# Shaping an antibody against β-L-arabinobiosidase

A surface that mixes charged side chains with exposed rings poses two chemical problems: a binder must cover the nonpolar patches and replace the water it strips from the polar groups. Here an antibody Fv faces such a surface, formed by strands and loops of β-L-arabinobiosidase (HypBA2) from Bifidobacterium longum subsp. longum.

Target sequence: TNVDSASKSTTNVAKDADVTGTTYAEKDTNYPAKNAVDGKTVMESFWGTKGSENKTDTLNIKFKDGKQKIDDIRLYFYQSSSSQTISGYAEPANYKLEYQKDDGTWAPIADQVRTPNYAGANYNRIQFTPVETTTIRVTFTPQAGMAVGVKEIEAYNT

Starting antibody: VH: QVQLVQSGAEVKKPGASVKVSCKAFGYTFTGHYLHWVRQAPGQGLEWVGWINPNSGDTNYAQKFQGRVTMTRDTSISTAYMELSRLRSDDTAVYYCARVRWGYEAFDIWGQGTMVTVSS VL: DIQMTQSPSSVSASVGDRVTIACRASQSISSYLNWYQQRPGKAPQLLIYAASSLQSGVPSRFSGSGSGTDFTLTINSLQPEDFATYYCQQSYYTPWTFGGGTKLEIK

A model of the two together, with the target as the first chain:
Amino acid sequence: TNVDSASKSTTNVAKDADVTGTTYAEKDTNYPAKNAVDGKTVMESFWGTKGSENKTDTLNIKFKDGKQKIDDIRLYFYQSSSSQTISGYAEPANYKLEYQKDDGTWAPIADQVRTPNYAGANYNRIQFTPVETTTIRVTFTPQAGMAVGVKEIEAYNT
Amino acid sequence: QVQLVQSGAEVKKPGASVKVSCKAFGYTFTGHYLHWVRQAPGQGLEWVGWINPNSGDTNYAQKFQGRVTMTRDTSISTAYMELSRLRSDDTAVYYCARVRWGYEAFDIWGQGTMVTVSS
Amino acid sequence: DIQMTQSPSSVSASVGDRVTIACRASQSISSYLNWYQQRPGKAPQLLIYAASSLQSGVPSRFSGSGSGTDFTLTINSLQPEDFATYYCQQSYYTPWTFGGGTKLEIK
């Protein structure tokens, strides 16, 4: 299952990124924003938004190594199930991807191909025309009655 | 060649329901969201909601929650919007429109379907 | 819900004129601001997305600018086909909302 990963770029520039500016994390729990950038593709921890009063919540990712060229973002969502003790989490209803321009303003990452084209439980790949930026952010709209859990966000130049 | 073709005009009485169809041509139906937007005569545009044709997931403006149902039939590349318990202020042209990922804008619109609600 | 305030509500102009239309959001919408043109009896058509990006096939005399809460559509050197109603629309928060429209009429 790892044959394709061995033949491609392995530099995940989001690993250990500064997540300051993330709008919320479930309080008094083990679900802080840094869990989304610990570099693990098989996730046992996640950033969780349960209890948020915000209509949407934003995960902010400032790359530790400064400006990067990226064209490939991967999102890994946590989903509650009957076999899991952590309840109230499901994939988001929608998510928006933005990059920060040199002047400090934000722009949508246009020209996206999403695989799958809905928020899937474990792995979502978003490919786009490359952008050069220090910072990306992802804004999540939760499903009604649910919260969003992000196991990992990765960013690549492929 | 890319287009959305909607069903014909409807005249309804208050309390009835209407179901408008929107058939997609020239692109992969399940690859993009479809939204519904309406426009009362002489008025501006109002968002009704969206459907993801691949998953069937929907999101409705609160104003329409409980009265609108959006569905699709992927085998014929067609989306539907049903609005129930119609009242005279539901009289409008109803548009379907496509939104591509990352653009978050209505890049292709159907021709519109006039729904008239009169007693 | 995000209120989109569009001004002016109408403008009278001549072929060749430069026209600007303003759109203000009640809170920040980043750059998720779109502009549409609607001719009488027709569906709207996308002109500008992401505040300043020109939709394919739209003439370069149309341009958009702004971010956050204040946005502008500019039409340089008006042509006869530009006399229509223009709407701004935000796509950052659901429900997606439109400005009230600006009717551009020939002088």

All structures and binding outcomes described here are computed predictions, not measurements. Numbering is sequential along each chain. Antibody residues are labelled heavy or light, and all others belong to the target.

Initially, the heavy chain gathers around target N117, while light Y32 lies across target K96, E98 and P108. Each mutant is made from, and compared with, the best design so far, called the template.

## The strand face and neighbouring loops

The first mutant combines heavy N59→Y, heavy E104→D, light Q27→E and light T94→Y. Heavy E104 grazes K96, the backbone of light T94 hydrogen-bonds to K55, and the other two lack stable contacts. Predicted affinity increases, and this mutant becomes the template.

Heavy D104 forms a salt bridge with K96, heavy Y59 rests against A93, and light Y94 covers N94 and T141; light E27 stays free. The shorter acid may position its charge better while the rings bury more surface, but their contributions cannot be separated.

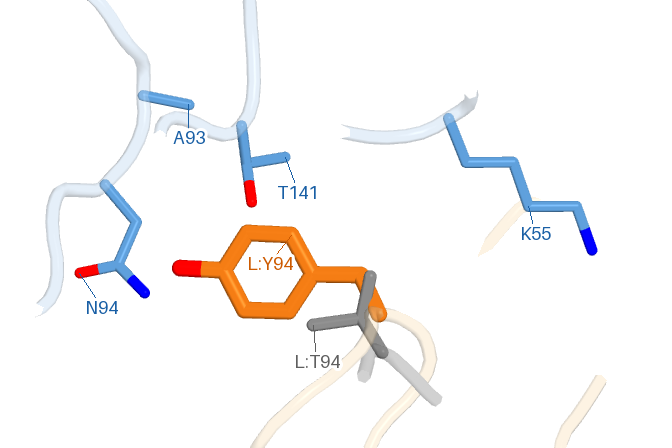
Light T94→Y is shown with the old side chain gray, the new one orange, and target K55, A93, N94 and T141 blue. Throughout, dashed lines are the polar contacts of just the one model drawn; the text counts only contacts that most of the models share.

Next come heavy Y33→G, heavy Y59→N and light S53→R. The tyrosines touch Y118 and A93 respectively, and the serine has no partner. The combination is predicted to be deleterious and is discarded. Light R53 reaches A110, but both tyrosine contacts vanish, as does a salt bridge from heavy R100 to D111. Glycine may also loosen its loop.

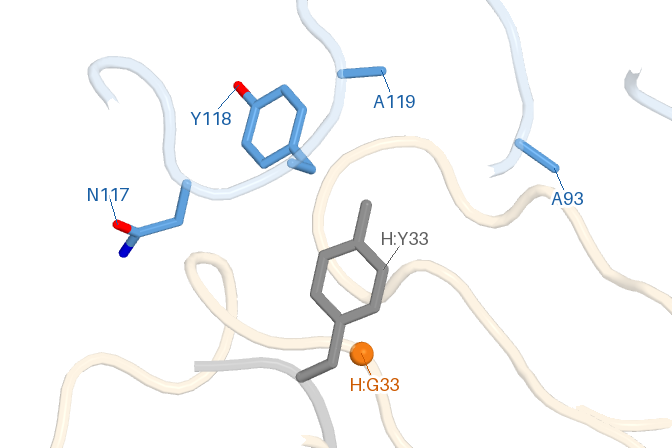
Heavy Y33→G appears with target A93, N117, Y118 and A119.

Heavy G31→S, N52→K and N54→W alter a glycine whose backbone bonds to N117 and two asparagines that respectively brush and lean on Y118. This mutant is predicted to bind worse, so the template stands. Heavy K52 bonds to the A93 backbone and heavy W54 covers N117 and Y118, but heavy S31 only skims N117. Losing that hydrogen bond and the D111 salt bridge may outweigh the gains.

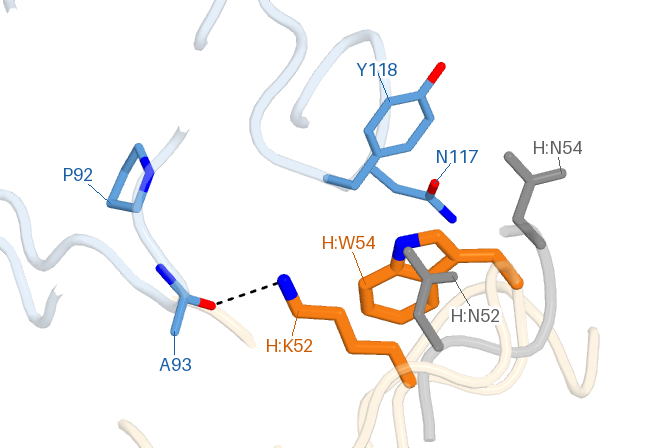
Heavy N54→W and N52→K are drawn with target P92, A93, N117 and Y118.

Heavy H32→T and W50→I replace a histidine grazing N117 and a tryptophan lying against A93. The pair is predicted to be neutral and is not kept. Heavy T32 gains a backbone hydrogen bond to Y118 while heavy I50 loses touch with A93, suggesting an even exchange.

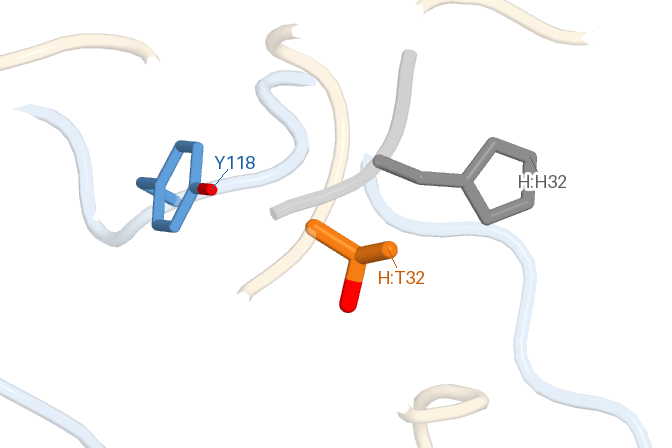
Heavy H32→T is shown beside target Y118.

## Around target K96 and A93

Another mutant carries heavy Y33→A, light S53→R and light Y92→W. In the template, heavy Y33 meets Y118, light S53 is free, and light Y92 lies along K96. The modelled interface improves, and all three edits are carried forward.

Light W92 spans K96 and T139, light R53 brushes A110, and light E27 gains a salt bridge to K55. The broader ring and new charge pair plausibly compensate for heavy A33, which makes no lasting contact.

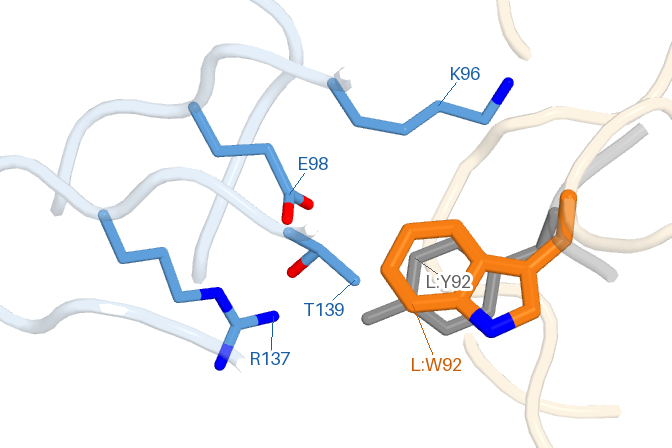
Light Y92→W appears with target K96, E98, R137 and T139.

Heavy D104→Y and light S31→V change the acid paired with K96 and a serine skimming W106 and P108. Predicted affinity decreases sharply, and the edits are dropped. No reliable binding arrangement emerges, so new contacts cannot be assigned. Removing the lysine's charge partner is a plausible cause, although the branched valine may also fit poorly.

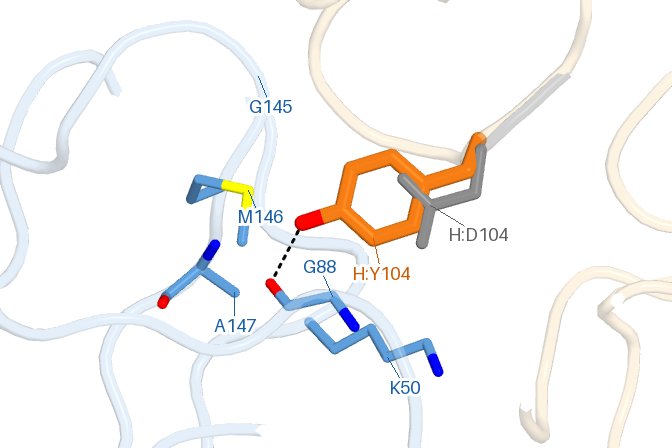
Heavy D104→Y is shown with target K50, G88, G145, M146 and A147, the old binder superimposed on the new pose.

Heavy N54→Y and Y59→N exchange the side chains touching Y118 and A93. The modelled interface probably deteriorates, and the template is retained. Heavy Y54 still meets Y118, while heavy N59 leaves A93 and heavy Y103 leaves D111. The added ring finds no new partner, but the contacts do not establish a cause.

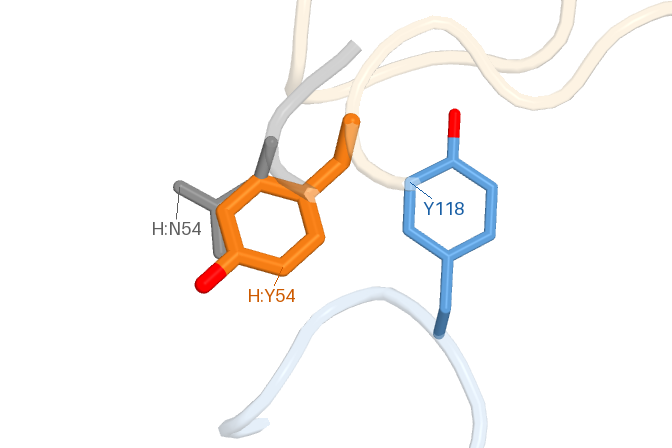
Heavy N54→Y is drawn beside target Y118.

Heavy W50→I, light E27→Q and light S31→R involve, respectively, a glancing contact with A93, the K55 salt bridge, and slight contacts with W106 and P108. Together they are predicted to be severely damaging and are rejected. The antibody cannot be placed with confidence. Charge loss may matter, and a second large setback involving light S31 suggests, without proving, that space there is limited.

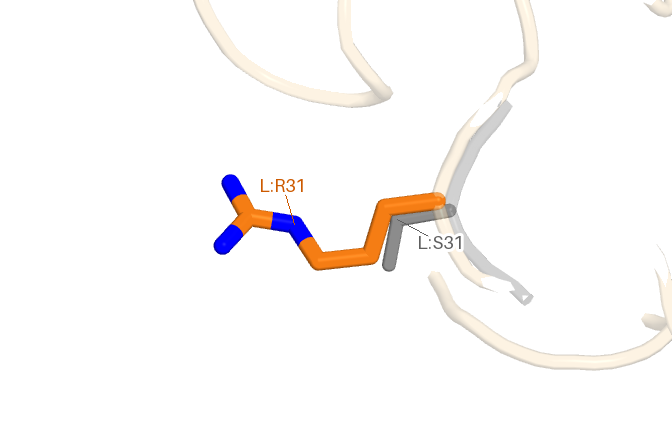
Light S31→R is shown with the old binder superimposed on the new pose.

The next mutant joins heavy D57→N, heavy Y59→N and light W96→Y. Of the old residues, only heavy Y59 has a steady partner, A93. Predicted affinity increases slightly, making this the template.

Light Y96 hydrogen-bonds to target K96, heavy N59 just reaches A93, and heavy N57 remains free. Tyrosine's hydroxyl offers lysine an acceptor that tryptophan lacks, which may explain the gain. The ring at heavy position 59 appears dispensable here.

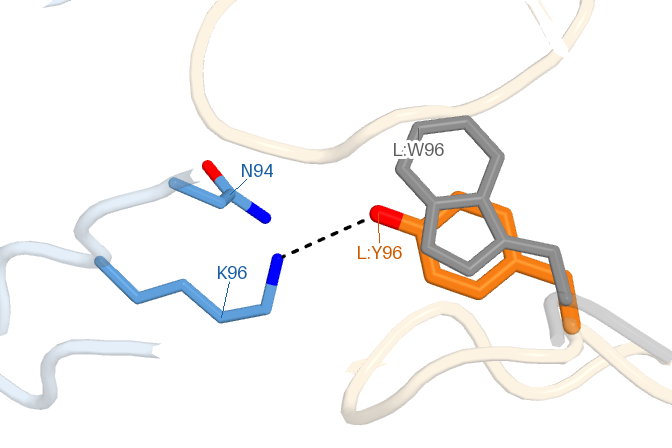
Light W96→Y appears with target N94 and K96.

## The loops bearing target K55 and Y118

Heavy V99→L alters a residue without target contacts, while light Y93→T replaces a ring against K55, T56 and T141. The edits are predicted to be tolerated, with no gain, and are not adopted. Heavy L99 stays out of contact and light T93 only grazes K55 and T56, so the ring's packing seems to contribute little.

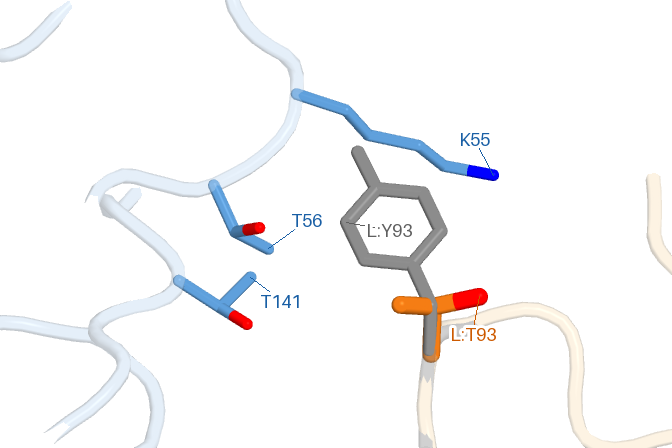
Light Y93→T is drawn with target K55, T56 and T141.

Light Y93→T now accompanies heavy N54→R, R100→W and W101→Y. The old heavy residues respectively touch Y118, brush D111 and rest on N117. This set is predicted to be slightly advantageous, and all four edits enter the template.

Heavy R54 adds a hydrogen bond to Y118, and heavy Y101 covers both N117 and Y118. Heavy W100 has no partner, light T93 skims T56, and heavy N57 now bonds to Q143. Fuller enclosure of Y118 may supply the small benefit.

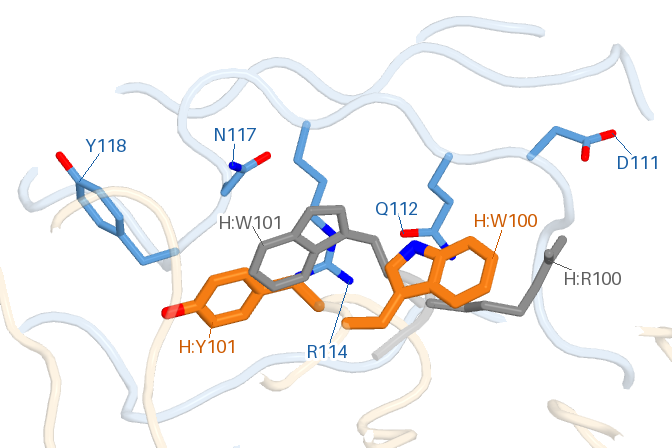
Heavy W101→Y and R100→W appear with target D111, Q112, R114, N117 and Y118.

Heavy G31→S and R54→N change residues hydrogen-bonded to N117 and Y118 respectively. Predicted affinity is about the same, and the template stays. Both bonds survive, the first presumably because it uses backbone atoms that serine also provides.

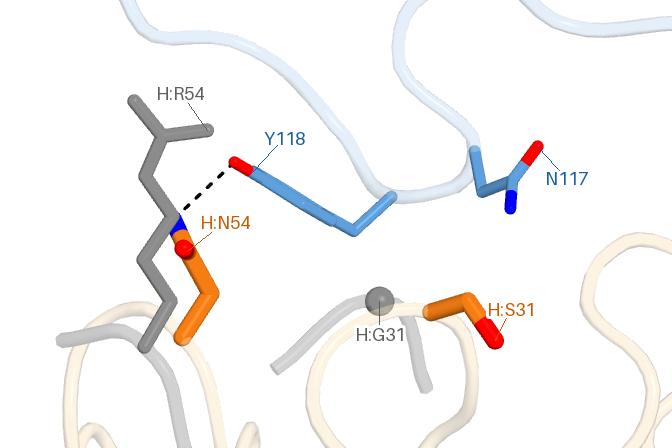
Heavy R54→N and G31→S are shown with target N117 and Y118.

Heavy R54→N alone isolates the arginine that lies against Y118 and bonds to it. The edit is predicted to be neutral and is set aside. Asparagine makes both interactions, implying that neither length nor positive charge is required here.

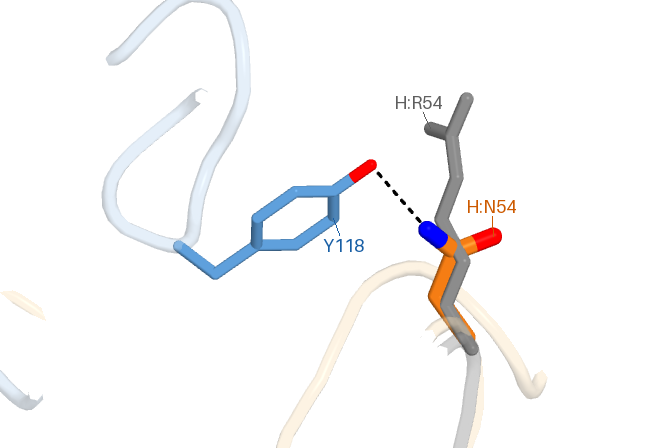
Heavy R54→N is drawn beside target Y118.

## The target loop from Q112 to Y118

Heavy R54→N is next combined with heavy Y101→Q and G102→A. The arginine contacts Y118, the tyrosine covers N117 and Y118, and the glycine scarcely reaches Q112 and R114. The modelled interface neither improves nor deteriorates, leaving the template unchanged. Heavy N54 and Q101 preserve the old contacts, while heavy A102 settles against Q112 and R114. Any benefit from its methyl group may be small or offset by the other edits.

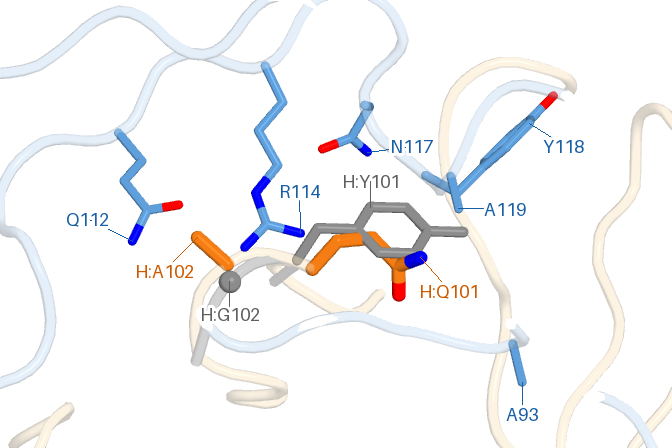
Heavy Y101→Q and G102→A appear with target Q112, R114, N117 and Y118.

Heavy A33→F, Y101→H and G102→A change an alanine without a partner, along with the same tyrosine and glycine. This mutant is predicted to bind better and becomes the template.

Heavy F33 presses against Y118, heavy H101 retains N117 and Y118, and heavy A102 again meets Q112 and R114. Heavy N52 and the backbone of heavy T30 also gain hydrogen bonds to Y118. Since heavy A102 brings no net gain in the preceding mutant, the two rings probably matter, perhaps by seating Y118 among its polar partners.

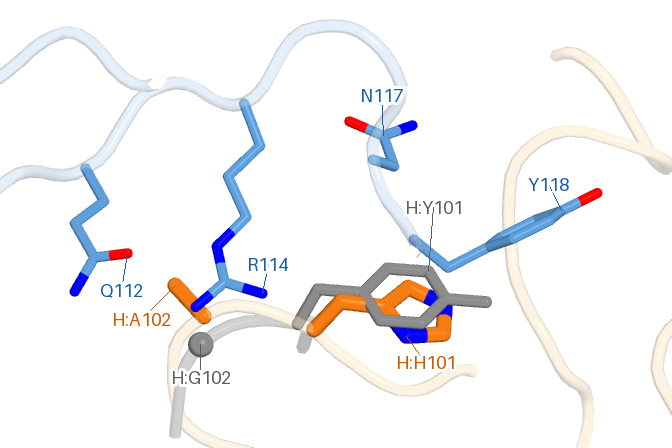
Heavy Y101→H and G102→A are shown with target Q112, R114, N117 and Y118.

Heavy F33→A, R54→N and H101→N replace three residues touching Y118, the histidine also touching N117. The combination is predicted to be strongly deleterious and is discarded. Heavy A33 offers a backbone bond to Y118, but heavy N54 only grazes it, heavy N101 disengages, and heavy N52 loses its bond. Earlier mutants accommodate smaller residues at each position, so shrinking all three together may be what undoes the enclosure.

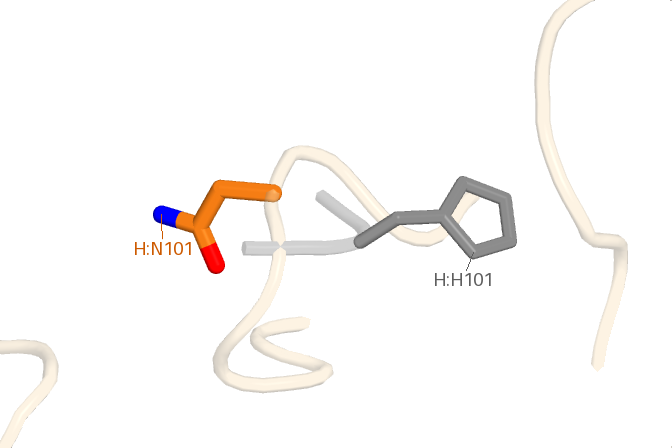
Heavy H101→N is drawn with the old binder superimposed on the new pose.

## The whole interface

The best design is the template carrying heavy F33, H101 and A102. Its interface is confidently modelled, and it is predicted to bind far better than the starting antibody.

Final sequence: VH: QVQLVQSGAEVKKPGASVKVSCKAFGYTFTGHFLHWVRQAPGQGLEWVGWINPRSGNTNYAQKFQGRVTMTRDTSISTAYMELSRLRSDDTAVYYCARVWHAYDAFDIWGQGTMVTVSS VL: DIQMTQSPSSVSASVGDRVTIACRASESISSYLNWYQQRPGKAPQLLIYAASRLQSGVPSRFSGSGSGTDFTLTINSLQPEDFATYYCQQSWTYPYTFGGGTKLEIK

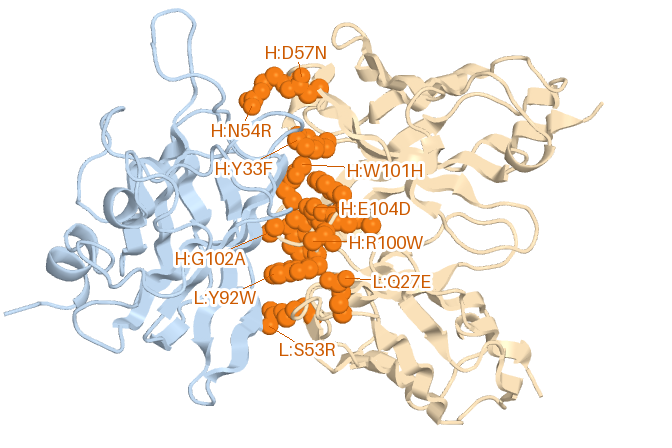
The final complex shows the target in pale blue and the binder in pale orange, with side chains that differ from the start as orange spheres.

The predictions favor two centres of contact. At target K96, they favor aromatic packing from light Y32 and W92, with polar partners such as heavy D104 and light Y96 nearby. Light Y94 extends this patch to N94 and T141. At target N117 and Y118, they favor rings at heavy positions 33 and 101, supported by hydrogen-bonding side chains at heavy 52 and 54. A small heavy A102 fits against Q112 and R114, and light R53 pairs with D111.

Because most edits come in groups, these preferences apply most securely to combinations. The predictions argue against removing the acid at heavy 104, enlarging light S31, or stripping several side chains from around target Y118 at once.